# Substitutions in a minibinder against a Hymenobacter carbohydrate binding domain-containing protein

Target sequence: MRKYLLLLLLPLIAACSGSDNQDDKNANYIMTNDFEAFDGWIPANGSLNAEQAHSGKYSIKVDKAQEYSMGFRNFLGKVSARKPYKVKLSCWAYLPSNKATAHYQLQILDPVTGEKIFEDGIVLTNMINDYRTWVKAEKTIKLPENIAYSHEIRVFLWRATAEVPVYIDDVSLILLE

Starting binder sequence: GKKIIVFAPFKTGDDDYLAVEVYDAEKIKSGFPNPRDPDQRPEVIYYFKKDKDGKLHLVDIVQ

Backbone model:
Amino acid sequence: MRKYLLLLLLPLIAACSGSDNQDDKNANYIMTNDFEAFDGWIPANGSLNAEQAHSGKYSIKVDKAQEYSMGFRNFLGKVSARKPYKVKLSCWAYLPSNKATAHYQLQILDPVTGEKIFEDGIVLTNMINDYRTWVKAEKTIKLPENIAYSHEIRVFLWRATAEVPVYIDDVSLILLE
Amino acid sequence: GKKIIVFAPFKTGDDDYLAVEVYDAEKIKSGFPNPRDPDQRPEVIYYFKKDKDGKLHLVDIVQ
Repeated sequence: MRKYLLLLLLPLIAACSGSDNQDDKNANYIMTNDFEAFDGWIPANGSLNAEQAHSGKYSIKVDKAQEYSMGFRNFLGKVSARKPYKVKLSCWAYLPSNKATAHYQLQILDPVTGEKIFEDGIVLTNMINDYRTWVKAEKTIKLPENIAYSHEIRVFLWRATAEVPVYIDDVSLILLE
Repeated sequence: GKKIIVFAPFKTGDDDYLAVEVYDAEKIKSGFPNPRDPDQRPEVIYYFKKDKDGKLHLVDIVQ
């Protein structure tokens, strides 16, 4: 008694889902913000807007009237149990044109003296050359050894020399080391 | 007048919070508030708590 089982061997196409830009549950986030919780609560300001958004309804911007965006601030000791050495700075950015020469900045300051200990960031037009669309910008930043738990870390968008509105959304700062 | 807005996540116990501080721009000399200057206090702070789905909900307003 012979049974031929005709197995139709379909090629197993592993659908490679795109690399994840989703929040990694195991990532050590110093901060993340999609700006959606603020709807209807915080007062009108020039940074929070519904003109463009990568996720949800809202993003933050700089323009002729708004030199600095809404920004993140905290003391290093409140965001990390250990002295940080390396972080990943990230946002999604919408640049209307190559005149969107804003800087997505990270600063560390001594709040007692006012001294700027460290500054780095992303000059968005150096990294992004696709306009009128949302593009992810990210940078791994090595922090200096002379930071302390009492120093203040800041992240914000600065208009700088931009001649058009510049939008960011879904911002994050991840502790790598 | 113009406002300066700063946000700061923090943890209390097992819960994640976000403080959103609103400042009068006329009182701020450098684009960010100076914590050493007692005249640069926030006019209001909104406190949000993160739920199990990662969404933020307002839980307090402090003036």

The site on this Hymenobacter protein combined strand residues, including M31, G71–N74, R154 and F156, with helical A37 and F38 and loops carrying W41–P43 and P111–T113. The starting minibinder, 63 residues long, paired its first strand with the backbone of target G71 and R73. Nothing here rests on measurement; all structures and effects were predicted.

Each mutant was built on and compared with the best design so far, called the reference, initially the starting binder. Substitutions always refer to the binder.

## K2→L and E21→G

Set against the reference, the K2→L, E21→G mutant was predicted to be a much weaker binder. Loop residue K2 had hydrogen-bonded to the backbone of target A65, and E21, in strand 2, had formed a salt bridge with target R73. Neither new side chain can do this, and glycine may also loosen a strand. The mutant could not be placed reliably, leaving the cause unresolved.

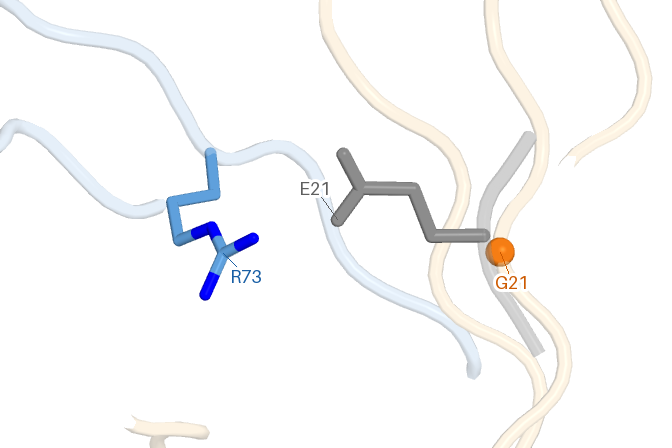
E21→G laid onto the earlier pose beside target R73, with the old side chain gray, the new residue orange and the target blue. Here and below, any dashes link polar atoms that lie close in one sampled model; the text counts only contacts that most of the models share.

## A8→S and R41→K

With A8→S and R41→K, predicted binding improved, and this mutant became the reference. In strand 1, A8 had only grazed target F72–N74, whereas serine hydrogen-bonded to the backbone of R73. Binder loop position 41 made no lasting contact with either side chain. The new hydroxyl was the likelier cause, although it was not tested alone.

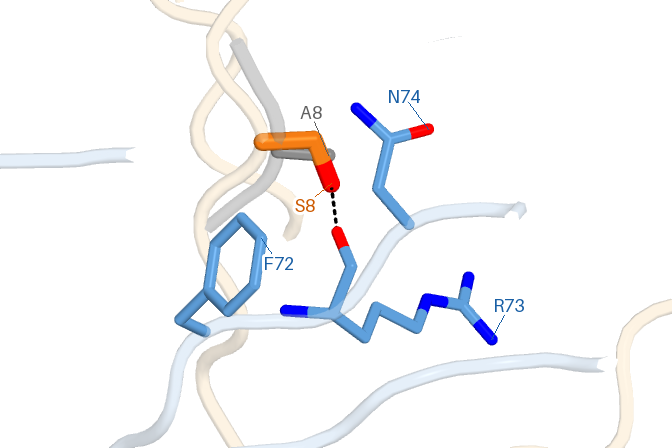
A8→S beside target F72, R73 and N74.

## V6→D

The V6→D mutant was expected to bind far less avidly than the reference. V6, in strand 1, had rested against target R73, but aspartate kept no contact despite its complementary charge. The pose shifted, binder F7 lost its backbone bond to R73, and binder P9 left target M31 and F72. Aspartate suits strands poorly and may have disturbed the pairing.

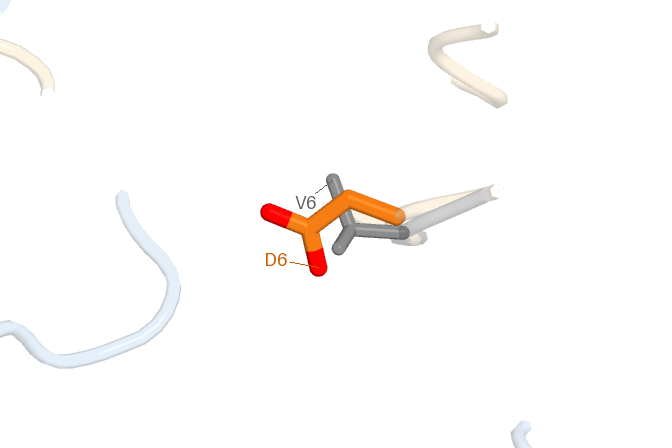
V6→D with the old binder laid onto the new pose and no target residue near enough to draw.

## F32→M and L56→N

The F32→M, L56→N mutant was a much weaker binder in the prediction. Loop residue F32 had lain against target R73, R154 and F156, a setting suited to an aromatic ring. Methionine reached only R154, and the backbone of binder P33 lost its bond to R73. Position 56, in strand 4, still touched target A37, so the visible losses centred on the loop.

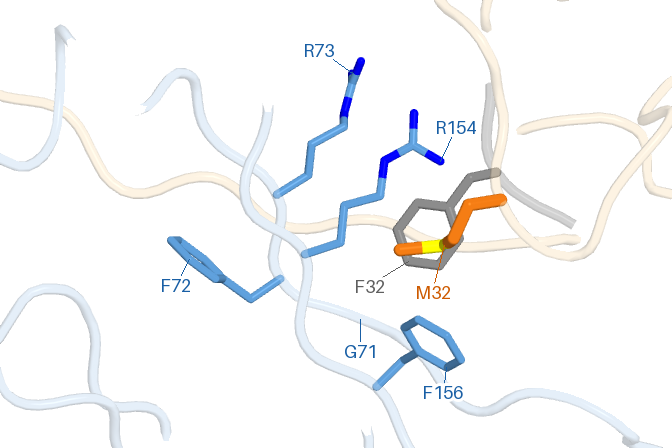
F32→M among target R73, R154 and F156.

## K2→Q and F48→I

The K2→Q, F48→I mutant was modelled as binding more weakly than the reference. Glutamine did not keep the bond to target A65. In strand 3, F48 had covered target A37, F38 and W41, while the smaller isoleucine reached only A37, giving up aromatic packing. Binder F7 gained target F38 and binder F32 gained target G71, but binder P9 lost its backbone bond to target N74.

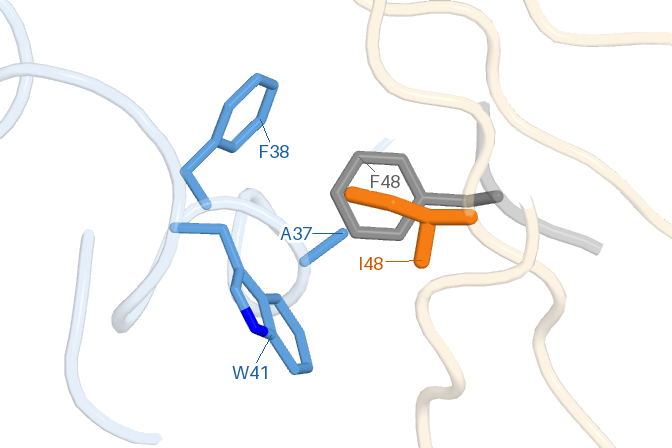
F48→I beside target A37, F38 and W41.

## F32→V and L56→K

Predicted binding worsened sharply with F32→V and L56→K. No dependable pose emerged. Valine was probably too short to replace the ring against target R73, R154 and F156, and lysine brought charge to a nonpolar contact with target A37. Either could have mattered.

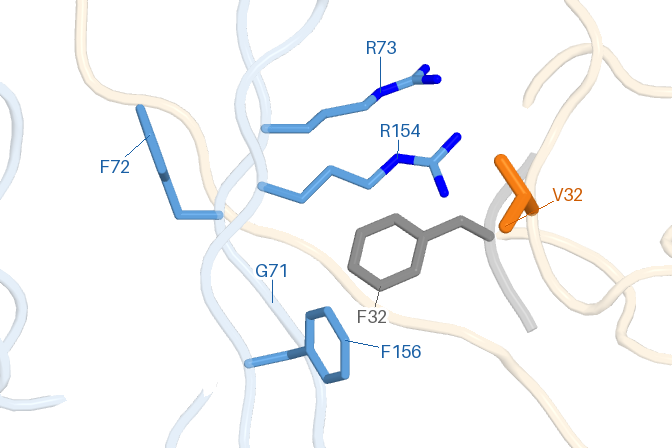
F32→V laid onto the earlier pose near target R73, R154 and F156.

## V20→E and L56→E

The V20→E, L56→E mutant was likely to bind far less avidly, according to the prediction. V20, in strand 2, had sat against target F38 and I42, and binder L56 against target A37. Burying carboxylates on this hydrophobic surface would be costly, though the pose was too uncertain to confirm that explanation.

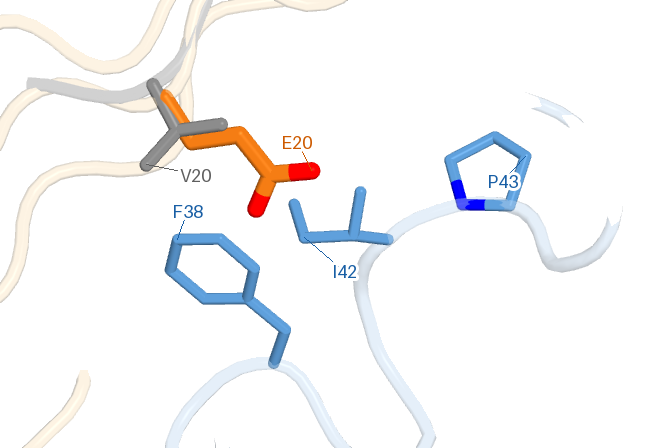
V20→E laid onto the earlier pose near target F38, I42 and P43.

## L18→A and P33→V

The L18→A, P33→V mutant was computed to be much weaker than the reference. L18, in strand 2, had contacted target F38, and the backbone of loop residue P33 had bonded to target R73. Shortening one side chain and relaxing the loop could both have hurt, but the model settled on no trustworthy arrangement.

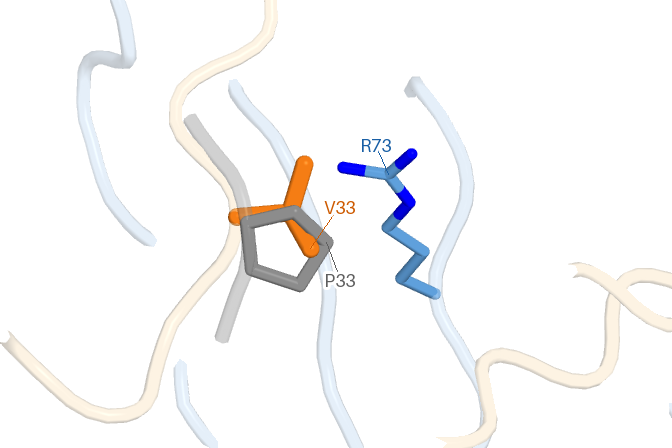
P33→V laid onto the earlier pose beside target R73.

## G31→P

Set against the reference, the G31→P mutant was predicted to be a much stronger binder. Glycine in this loop had made no lasting contact, whereas proline lay against target Y68 and F156. Binder F32 added target G71 and F72, although binder P33 lost its backbone bond to R73. Proline probably both stiffened the loop and offered a nonpolar face to the aromatic rings. This mutant became the reference, carrying S8, P31 and K41.

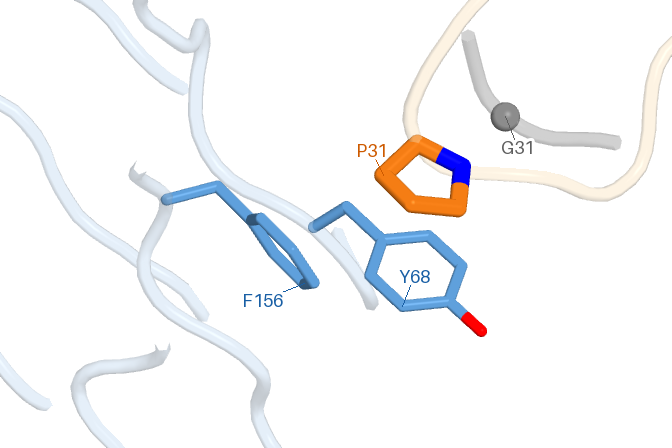
G31→P beside target Y68 and F156.

## F32→T and F48→M

With F32→T and F48→M, modelled binding fell steeply. Threonine hydrogen-bonded to target R154 but abandoned G71–R73 and F156. Methionine kept target W41 while losing A37 and F38. Binder I5 and V20 also left target I42, and binder Y46 lost its bond to the W41 backbone. The gains, including a restored bond from binder P33 to target R73, apparently could not offset the loss of both rings.

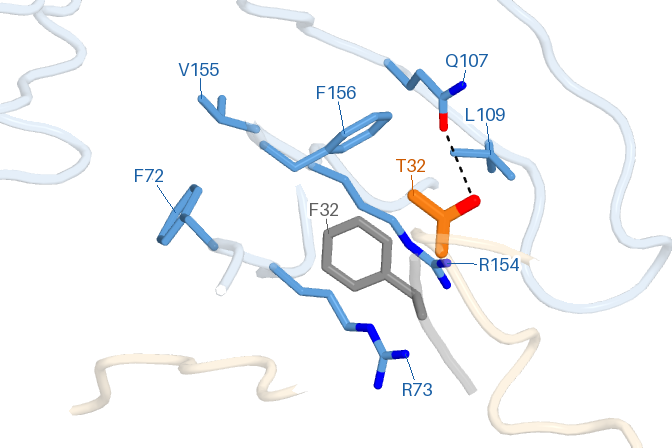
F32→T near target F72, R73, R154 and F156.

## R36→V

The R36→V mutant was expected to bind far less avidly than the reference. Loop residue R36 had lain along target V112 and T113. With valine the binder adopted a different pose, in which this residue merely brushed target Q107 and R154. Arginine's reach may have helped anchor the loop.

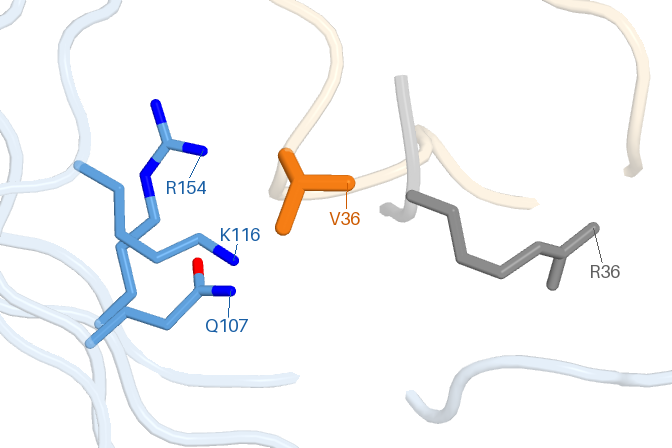
R36→V near target Q107, K116 and R154, with the old binder laid onto the new pose.

## Y23→F

The Y23→F mutant was about equal to the reference in predicted binding and was not retained. Removing this strand 2 hydroxyl removed a hydrogen bond to target R73, leaving only a glancing contact. Binder R36 gained a bond to the backbone of target V112. The hydroxyl thus seemed dispensable, or its loss was compensated.

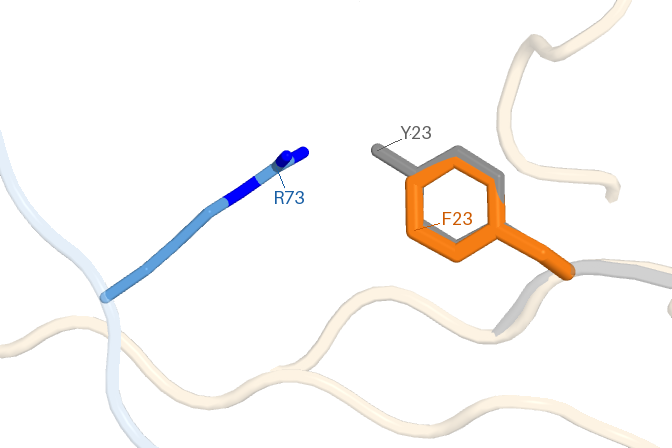
Y23→F beside target R73, with the old binder laid onto the new pose.

## S30→Y and R36→D

The S30→Y, R36→D mutant was modelled as a much weaker binder. Loop residue S30 had skimmed target Y68, and tyrosine found no stable partner. Aspartate at binder position 36 scarcely reached target P111 and V112. Binder P31 lost target F156, and binder F32 lost target F72. This fitted a need for length at position 36, though tyrosine may have contributed.

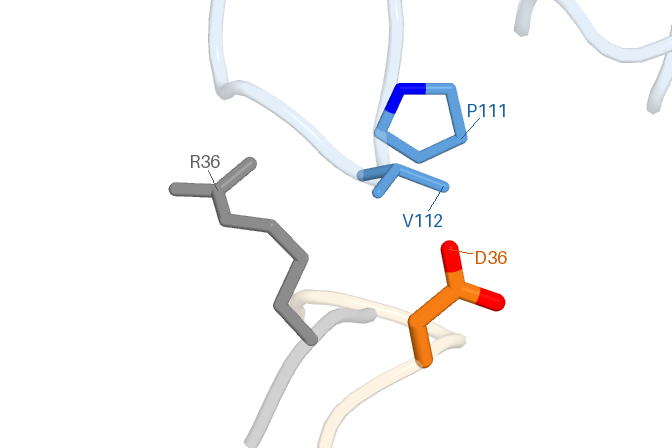
R36→D near target P111 and V112, with the old binder laid onto the new pose.

## V20→M

Predicted binding worsened with V20→M. Methionine touched target F38 and I42 just as valine had, so the contacts did not explain the drop. A compact, branched side chain may simply have suited the strand better.

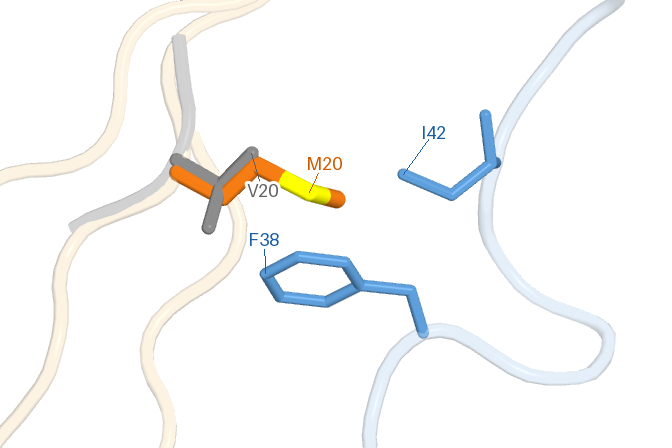
V20→M beside target F38 and I42.

## F7→I and P33→E

The F7→I, P33→E mutant was expected to bind far less avidly, and its placement was unreliable. F7 had paired with the backbone of target G71 and R73 while its ring nestled among M31, N33, F35 and M70–F72. Isoleucine would probably underfill that space. Glutamate also replaced the rigid binder P33, which had rested on R73, so the effects could not be separated.

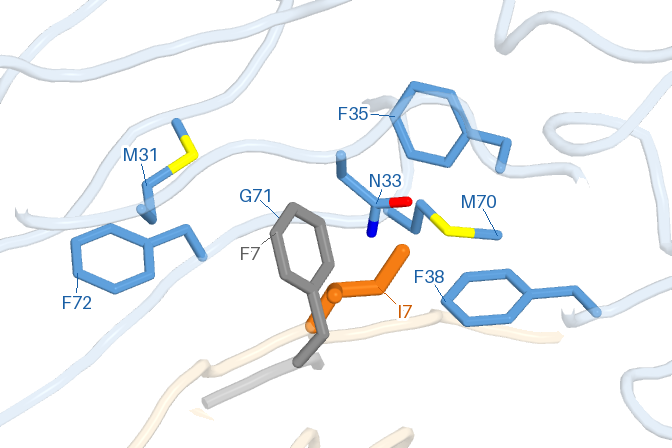
F7→I laid onto the earlier pose among target M31, N33, F35, M70 and F72.

## P9→F and F32→E

The P9→F, F32→E mutant was much weaker in the prediction. Position 9, in strand 1, kept its contacts with target M31, F72 and N74, but glutamate at binder position 32 only grazed target R154. The pose shifted, separating binder S8, P31 and I61 from target R73, F156 and W41, respectively. Opposite charge appeared a poor replacement for the ring.

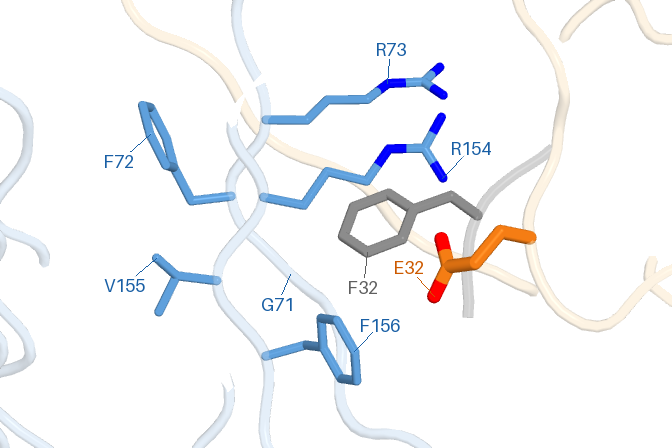
F32→E near target R73, R154 and F156.

## F7→Y and P9→T

Set against the reference, the F7→Y, P9→T mutant was predicted to bind about equally and was not kept. Tyrosine preserved the ring contacts and strand pairing and added target F38. Threonine traded packing against target M31 and F72 for a bond to the I30 backbone, keeping the one to N74. Other contacts came and went, including the loss of binder S8's bond to target R73, and the changes seemed to balance.

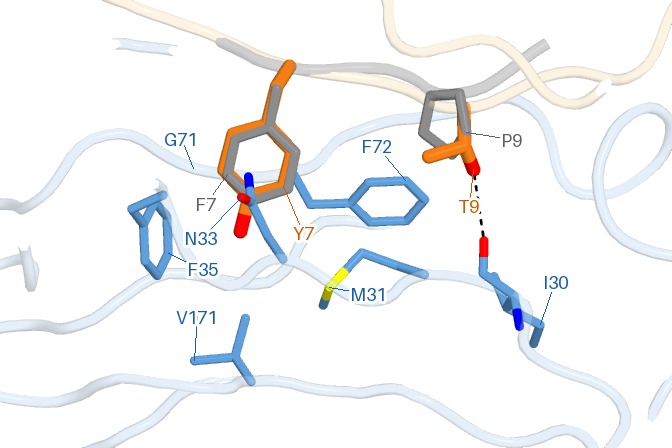
F7→Y and P9→T near target I30, M31, N33, F35 and F72.

## V6→A

Predicted binding held steady with V6→A, and the reference stayed unchanged. Alanine still touched target R73. Valine's bulk therefore seemed unnecessary, suggesting that aspartate's earlier cost came from its charge or backbone preferences.

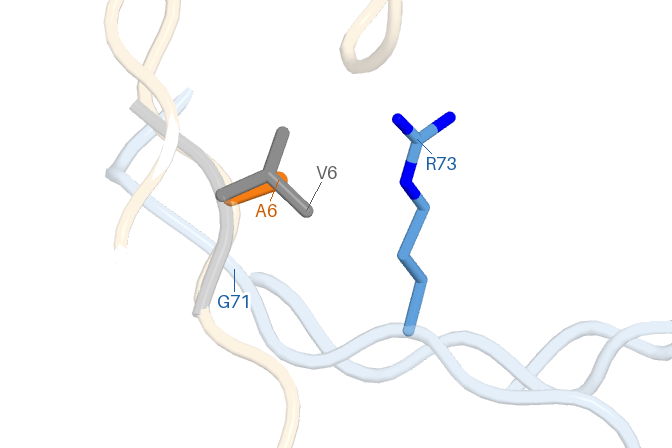
V6→A beside target G71 and R73.

## The design with A8→S, G31→P and R41→K

The best design overall carried these substitutions. It was predicted to bind far better than the start, with a confidently modelled interface.

Final binder sequence: GKKIIVFSPFKTGDDDYLAVEVYDAEKIKSPFPNPRDPDQKPEVIYYFKKDKDGKLHLVDIVQ

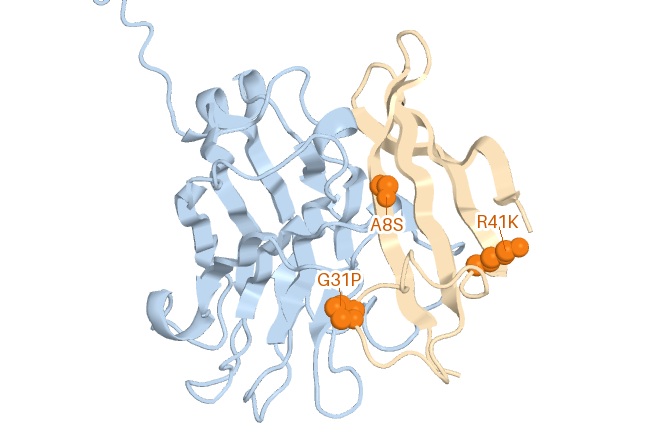
The final complex, with the target pale blue, the binder pale orange and side chains that differ from the start as orange spheres.

## What the predictions favor

The predictions favored a binder strand paired with target G71 and R73, with a small uncharged residue at position 6, phenylalanine or tyrosine at 7, and probably serine at 8. In the binder loop, they favored P31 against target Y68 and F156, F32 against target G71–R73, R154 and F156, and the long R36 beside target V112 and T113. Every mutant lacking F32 fared much worse, though each carried another substitution.

The hydrophobic patch of target A37, F38, W41 and I42 appeared to want compact V20 and aromatic F48, supported by binder L18, Y46 and L56. Binder E21's salt bridge to target R73 seemed worth keeping but was never tested alone, while the hydroxyl of binder Y23 appeared optional. The predictions argued against aspartate at binder position 6, charges facing the hydrophobic patch, short side chains at 36, and giving up broad aromatic packing for polar contacts.